The target is an S1 motif domain-containing protein from Micrococcales.

Target sequence: MDPDWIEHRRSDDRERVGWMKPVDDGFVAIDLLGRPRTGVVDWLHAEETLDALGIGYLADPYELRLESGDWLRVRIAEVSSASVRVKKDDWGDMSAPQIYYEVPFPVHEDLLRSLSRPDGR

Starting nanobody, numbered sequentially along the chain: QVQLVESGGGLVQAGGSLRLSCAASGFTSNNYIMGWYRQAPGKEREFVAAIWILRNKTYYADSVKGRFTISRDNAKNTVYLQMNSLKPEDTAVYYCAVRLLGSGGSQSSGTYWGQGTQVTVSS

Folding the sequences together gives this model.
Amino acid sequence: MDPDWIEHRRSDDRERVGWMKPVDDGFVAIDLLGRPRTGVVDWLHAEETLDALGIGYLADPYELRLESGDWLRVRIAEVSSASVRVKKDDWGDMSAPQIYYEVPFPVHEDLLRSLSRPDGR
Amino acid sequence: QVQLVESGGGLVQAGGSLRLSCAASGFTSNNYIMGWYRQAPGKEREFVAAIWILRNKTYYADSVKGRFTISRDNAKNTVYLQMNSLKPEDTAVYYCAVRLLGSGGSQSSGTYWGQGTQVTVSS
Repeated sequence: MDPDWIEHRRSDDRERVGWMKPVDDGFVAIDLLGRPRTGVVDWLHAEETLDALGIGYLADPYELRLESGDWLRVRIAEVSSASVRVKKDDWGDMSAPQIYYEVPFPVHEDLLRSLSRPDGR
Repeated sequence: QVQLVESGGGLVQAGGSLRLSCAASGFTSNNYIMGWYRQAPGKEREFVAAIWILRNKTYYADSVKGRFTISRDNAKNTVYLQMNSLKPEDTAVYYCAVRLLGSGGSQSSGTYWGQGTQVTVSS
């Protein structure tokens, strides 16, 4: 993780919700996957964006790009500032093999993409 | 306990100048961002200018670049906003704000605010 990133936590529960990345003309809000969620904004705008995003998007379905070039449906299992662990989506089948993948942080969209709506995340 | 006290607001004609001051107390770190936001009635709060004290880096909203200058007192936790070439559109309550960036056990993540000072620019 870039040491210049400023950690931001919600004031009510102190939950980390991301970082503010300083750039020449201001700050960029960075989510828990290491992805920019704003352009260059003032520090309050970045804080408010991260507070509004929360952490709920980590529970969305995702796809992981495999070495074959195929996309595999996955769920996020763990996040850290070093890596993101994802699990092959088994739809709750207890007999399915438990298969995990490690994705480096920050997570590039060409490696792990959201299956959420048309905003392209 | 962090406290911010603004001063220097008032009534001025368009084209005039004002200088705002903000004195901060209740912390000892030199790693903080401090500056001004403004809010006119019926409008959203708008960023004006800030300075990152440790890095001596300044930031300005596009609407004030070239007209406003933020500066600091080297000996104190005080920042100044020199506002030149004032326009009626600059009329607002100006709020001083600070974000502490140093690590601390119980340090809140967020921004502290002053009470605000009125700036009125008549046409």

All structures and binding effects here are computed predictions, not measurements.

## Design 1

Q: Does G110→F in the binder's CDR3 improve or worsen predicted binding?

A: Neither; it looks neutral. G110 only grazes target E47, whereas phenylalanine rests against target S11 and R14. Binder R45 loses contact with target L44, perhaps offsetting the gain. The starting nanobody remains the current lead.

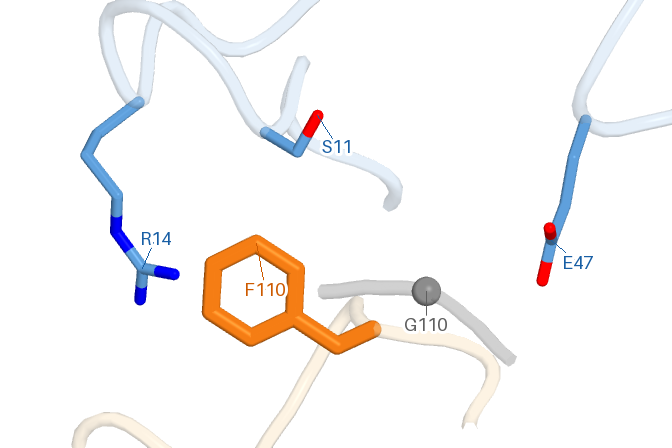
G110→F near target S11, R14 and E47, with the old side chain gray, the new one orange and target residues blue. Throughout, dashed lines are the polar contacts of just the one model drawn; the text counts only contacts that most of the models share.

## Design 2

Q: How would binding shift with L101→Y/T111→E in CDR3?

A: It would likely weaken sharply, so neither change stays. In the current lead, L101 touches target I6, and T111 hydrogen-bonds to target W43 and E47. The variant cannot be placed reliably. Glutamate may be repelled by E47, but the changes are not tested separately.

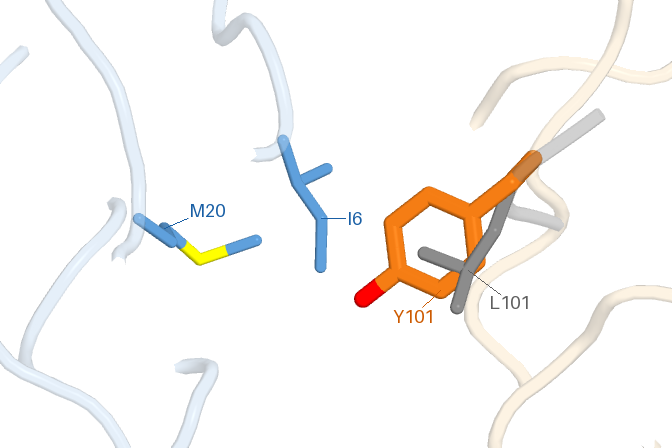
L101→Y with target I6 and M20.

## Design 3

Q: Would L101→F alone compromise the binder's hold?

A: Unlikely; the predicted hold tightens, making this the current lead. Phenylalanine keeps leucine's contact with target I6 and also reaches target F27. The larger ring plausibly covers more of this hydrophobic patch.

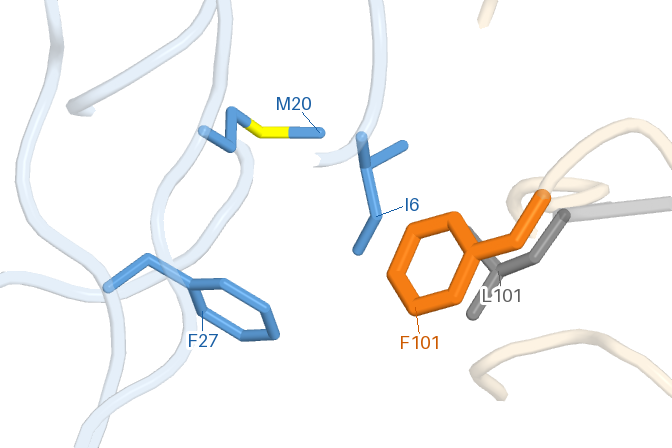
L101→F with target I6, M20 and F27.

## Design 4

Q: Would you expect I33→L/S109→L, in CDR1 and CDR3, to loosen the hold?

A: Yes, the predicted hold loosens greatly, and the pair is dropped. L33 meets target F27 and W43, as isoleucine does. S109 brushes target H8, R9 and R14, while leucine brushes only R14. Binder W52 and F101 both lose target F27, which may contribute.

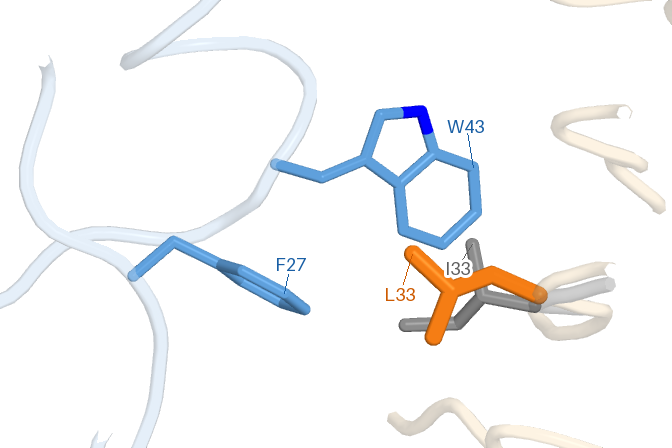
I33→L with target F27 and W43.

## Design 5

Q: Does W52→Y/T111→D, in CDR2 and CDR3, improve or worsen predicted binding?

A: It worsens it greatly, and the current lead stands. W52 lies against target I6, P22 and F27, but the variant has no dependable modelled position. A smaller ring might cover less of that surface, and aspartate again puts an acid where threonine bonds to target E47.

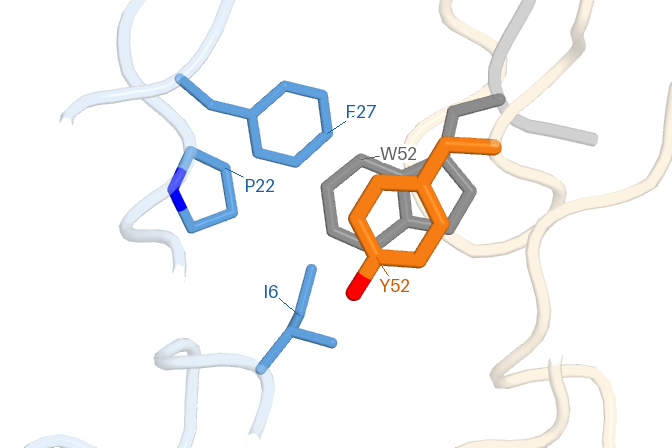
W52→Y with target I6, P22 and F27.

## Design 6

Q: How would binding shift with I33→R/S109→R?

A: It would probably weaken severely, so both changes are discarded. I33 sits against target F27 and W43, and S109 lies near target R9 and R14. No convincing complex emerges. Arginine may suit neither the hydrophobic pocket nor the positively charged stretch.

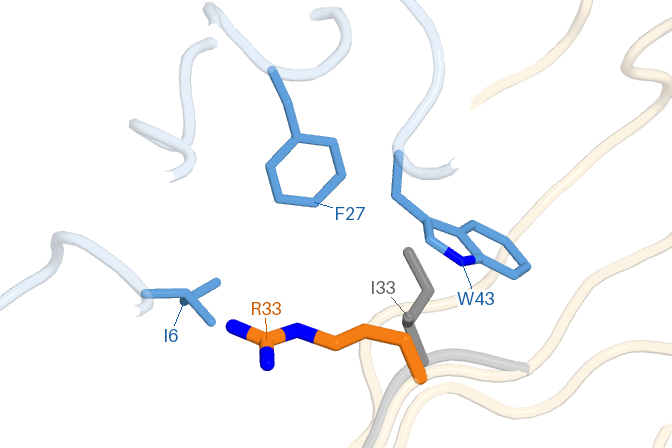
I33→R with target I6, F27 and W43.

## Design 7

Q: Would F101→V/T111→D compromise the hold?

A: Yes, likely by a wide margin; the current lead is kept. The binder docks differently, with V101 touching target D4 and I6 instead of I6 and F27. D111 trades threonine's hydrogen bonds to target W43 and E47 for a salt bridge to target R14. An acid again seems unwelcome here, though valine could share the blame.

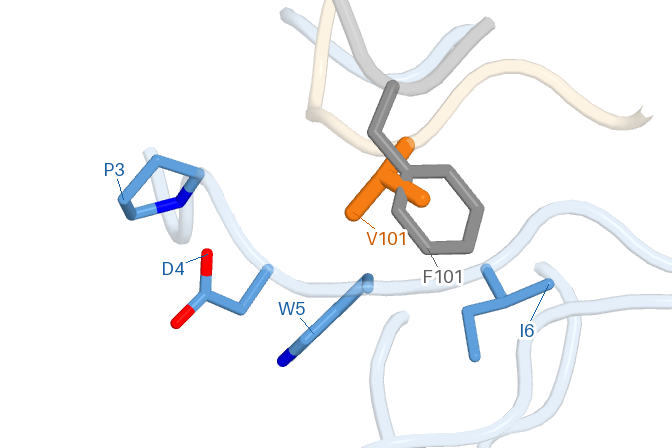
F101→V with target P3, D4, W5 and I6.

## Design 8

Q: Would you expect R55→K/R99→Y, in CDR2 and CDR3, to loosen the hold?

A: No, it is predicted to tighten, and this becomes the current lead. K55 preserves the salt bridge to target D4. Y99 gives up arginine's salt bridge to target E47 and hydrogen bond to the E7 backbone. It still lies against target W43 and E47, and now also meets M20 and H8, hydrogen-bonding to the latter.

Binder T111 gains contacts with target L44 and E47, while binder W52 and F101 lose target F27. Tyrosine's broad fit is a plausible cause of the gain, but it is not tested alone.

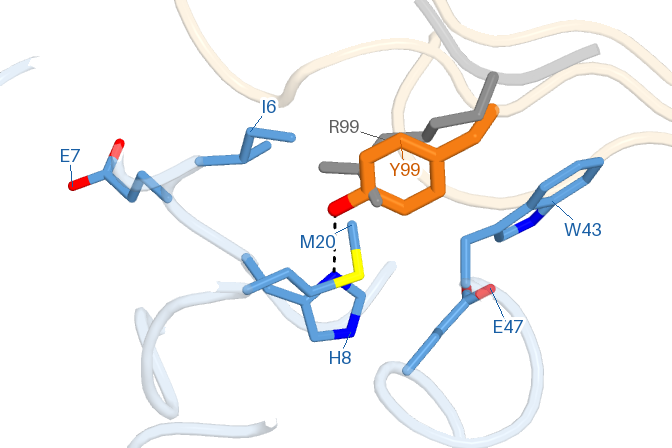
R99→Y with target I6, E7, H8, M20, W43 and E47.

## Design 9

Q: Does I33→L/S109→L, applied to this current lead, improve or worsen predicted binding?

A: It improves it, and both changes carry forward. L33 retains target F27 and W43. L109 replaces serine's hydrogen bond to target R14 with packing against S11 and R14, and binder K65 gains a salt bridge to target D25.

The same pair fares much worse in design 4, so its effect depends on having K55, Y99 or both. Y99 may position CDR3 so that leucine can reach the target.

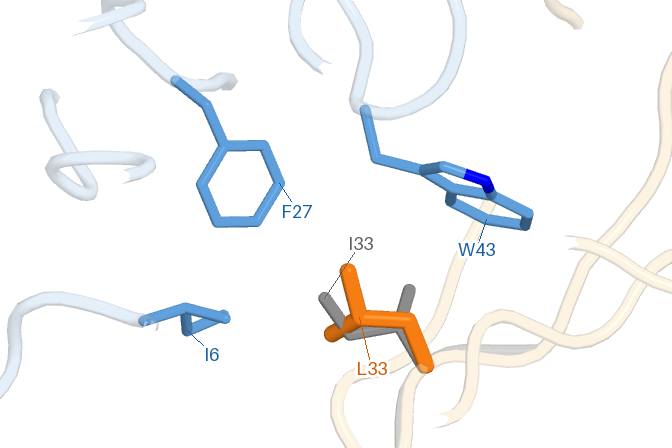
I33→L with target I6, F27 and W43.

## Design 10

Q: How would binding shift with the reversions F101→L/L109→S?

A: It would likely weaken, so neither is adopted. L101 still touches target I6. S109 hydrogen-bonds to the target R9 backbone but gives up leucine's packing on S11 and R14, and binder Q107 loses its bond to R14. The larger nonpolar side chains seem preferable, at least together.

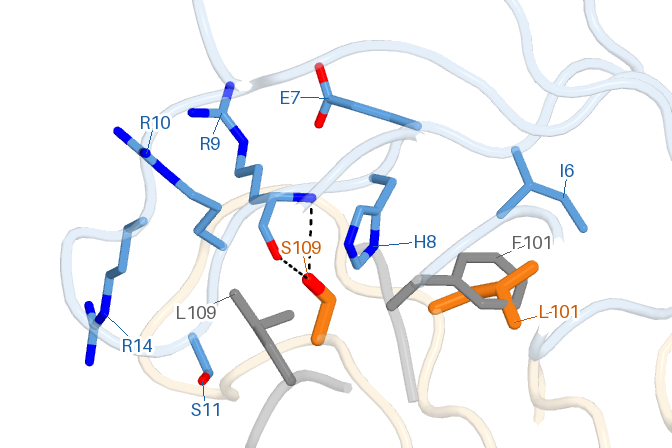
F101→L/L109→S with target I6, R9, S11, R14 and their neighbors.

## Design 11

Q: Would G104→R/Q107→Y in CDR3 compromise the hold?

A: Yes, probably, and the current lead stays. The backbones of G104 and Q107 both hydrogen-bond to target R14. Afterward, R104 finds no stable partner and Y107 leans on target E7. Binder G105 and L109 lose R14 too. New backbone bonds from binder S106 and S108 to E7 apparently do not compensate.

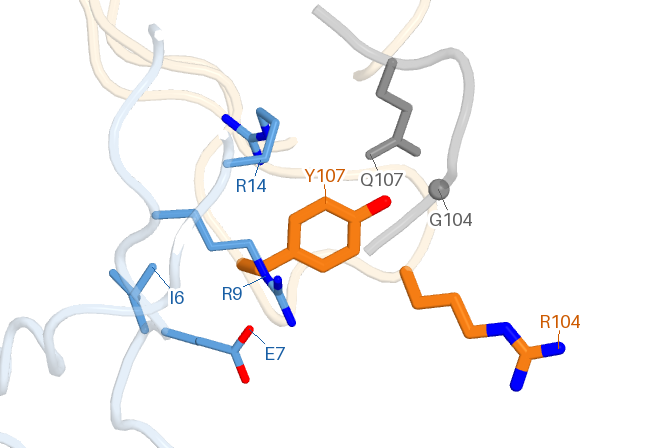
G104→R/Q107→Y with target I6, E7, R9 and R14.

## Design 12

Q: Would you expect Y99→L/F101→I to loosen the hold?

A: Yes, it is predicted to loosen, and the pair is set aside. I101 keeps target I6, but L99 touches only target W43, losing H8, M20 and E47. Leucine lacks tyrosine's reach and hydroxyl, which may explain part of the decline.

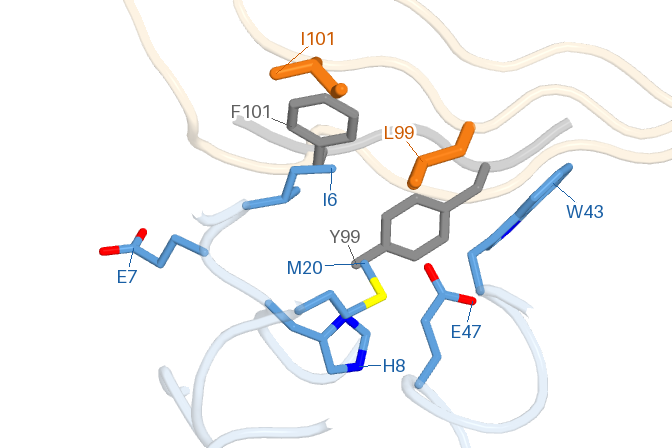
Y99→L/F101→I with target I6, H8, M20, W43 and E47.

## Design 13

Q: Does L109→D improve or worsen predicted binding?

A: It worsens it, so leucine stays. Aspartate only skims target R9, S11 and R14, forming no salt bridge to replace leucine's packing. Binder K65 also loses target D25, and binder T111 loses target L44. Snug contact seems more useful here than opposite charge.

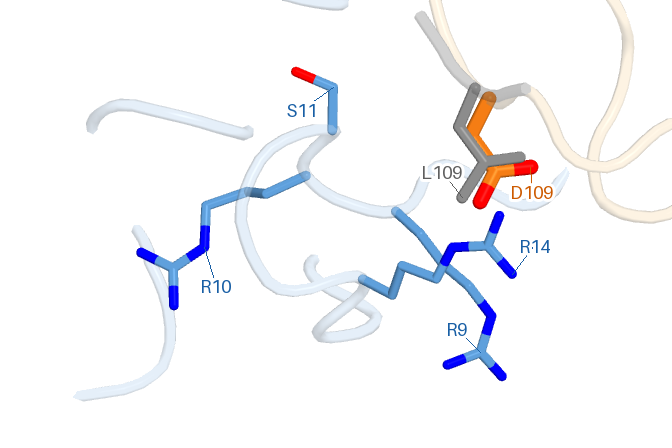
L109→D with target R9, R10, S11 and R14.

## Design 14

Q: How would binding shift with V98→A/F101→E in CDR3?

A: It would probably weaken, leaving the current lead in place. Either residue at 98 only grazes target W43. E101 keeps target I6 and hydrogen-bonds to the E7 backbone, but sits near E7's negative charge. Repulsion may contribute, though an effect of alanine cannot be excluded.

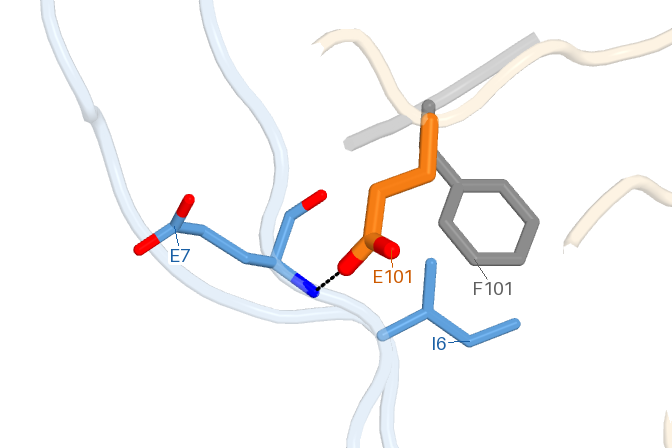
F101→E with target I6 and E7.

## Design 15

Q: Would Y99→N/G105→Y compromise the hold?

A: Yes, likely severely, and neither change is kept. N99 retains only target W43 among tyrosine's partners. Y105 loses glycine's backbone bond to target R14 and finds no lasting replacement. The binder shifts, pulling its Y37 and A50 off W43. Disturbing both CDR3 anchors may explain the size of the drop.

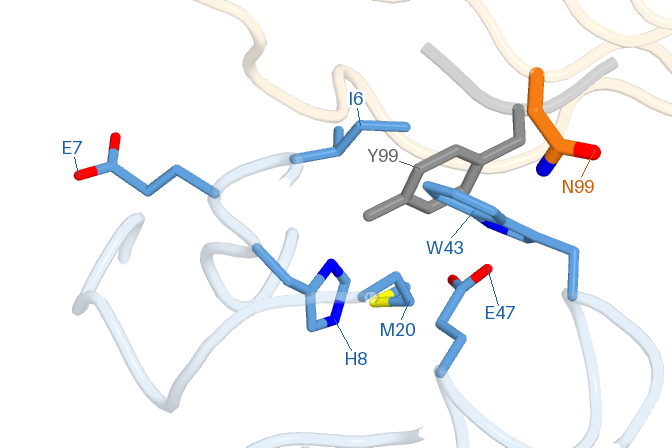
Y99→N with target I6, E7, H8, M20, W43 and E47.

## What the predictions favor

Design 9 is best overall, carrying I33→L/R55→K/R99→Y/L101→F/S109→L. Its modelled interface is confident, and its predicted binding is far better than the starting nanobody's.

Final sequence: QVQLVESGGGLVQAGGSLRLSCAASGFTSNNYLMGWYRQAPGKEREFVAAIWILKNKTYYADSVKGRFTISRDNAKNTVYLQMNSLKPEDTAVYYCAVYLFGSGGSQSLGTYWGQGTQVTVSS

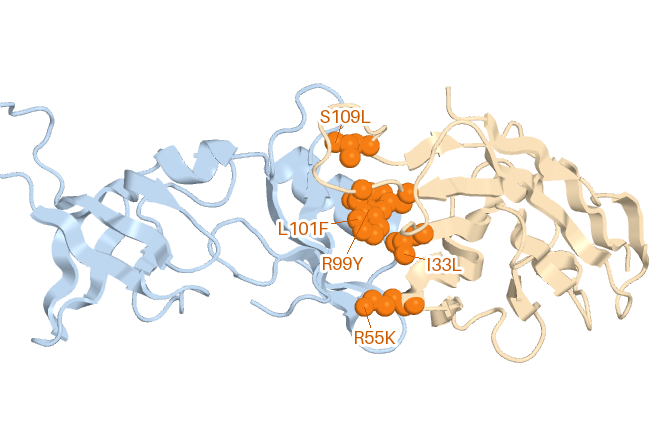
The final complex, with the target pale blue, the binder pale orange and side chains that differ from the start as orange spheres.

The predictions favor hydrophobic and aromatic cover for target I6, F27, W43 and L44, supplied by binder L33, Y37, W52, Y59, F101 and W113. At binder 99 they favor tyrosine, spanning target H8, M20, W43 and E47. At 109 they favor leucine against target S11 and R14, though only alongside K55 and Y99.

Polar contacts complete the modelled interface. Binder T111 hydrogen-bonds to target W43 and E47, binder K55 and K65 pair with target D4 and D25, and the binder backbone at G104, G105 and Q107 holds target R14.

The predictions argue against aspartate at binder 109. Less directly, because the changes come in pairs, they disfavor acids at 101 and 111, smaller residues at 52, 99 and 101, arginine at 33, and bulky replacements for the glycines at 104 and 105.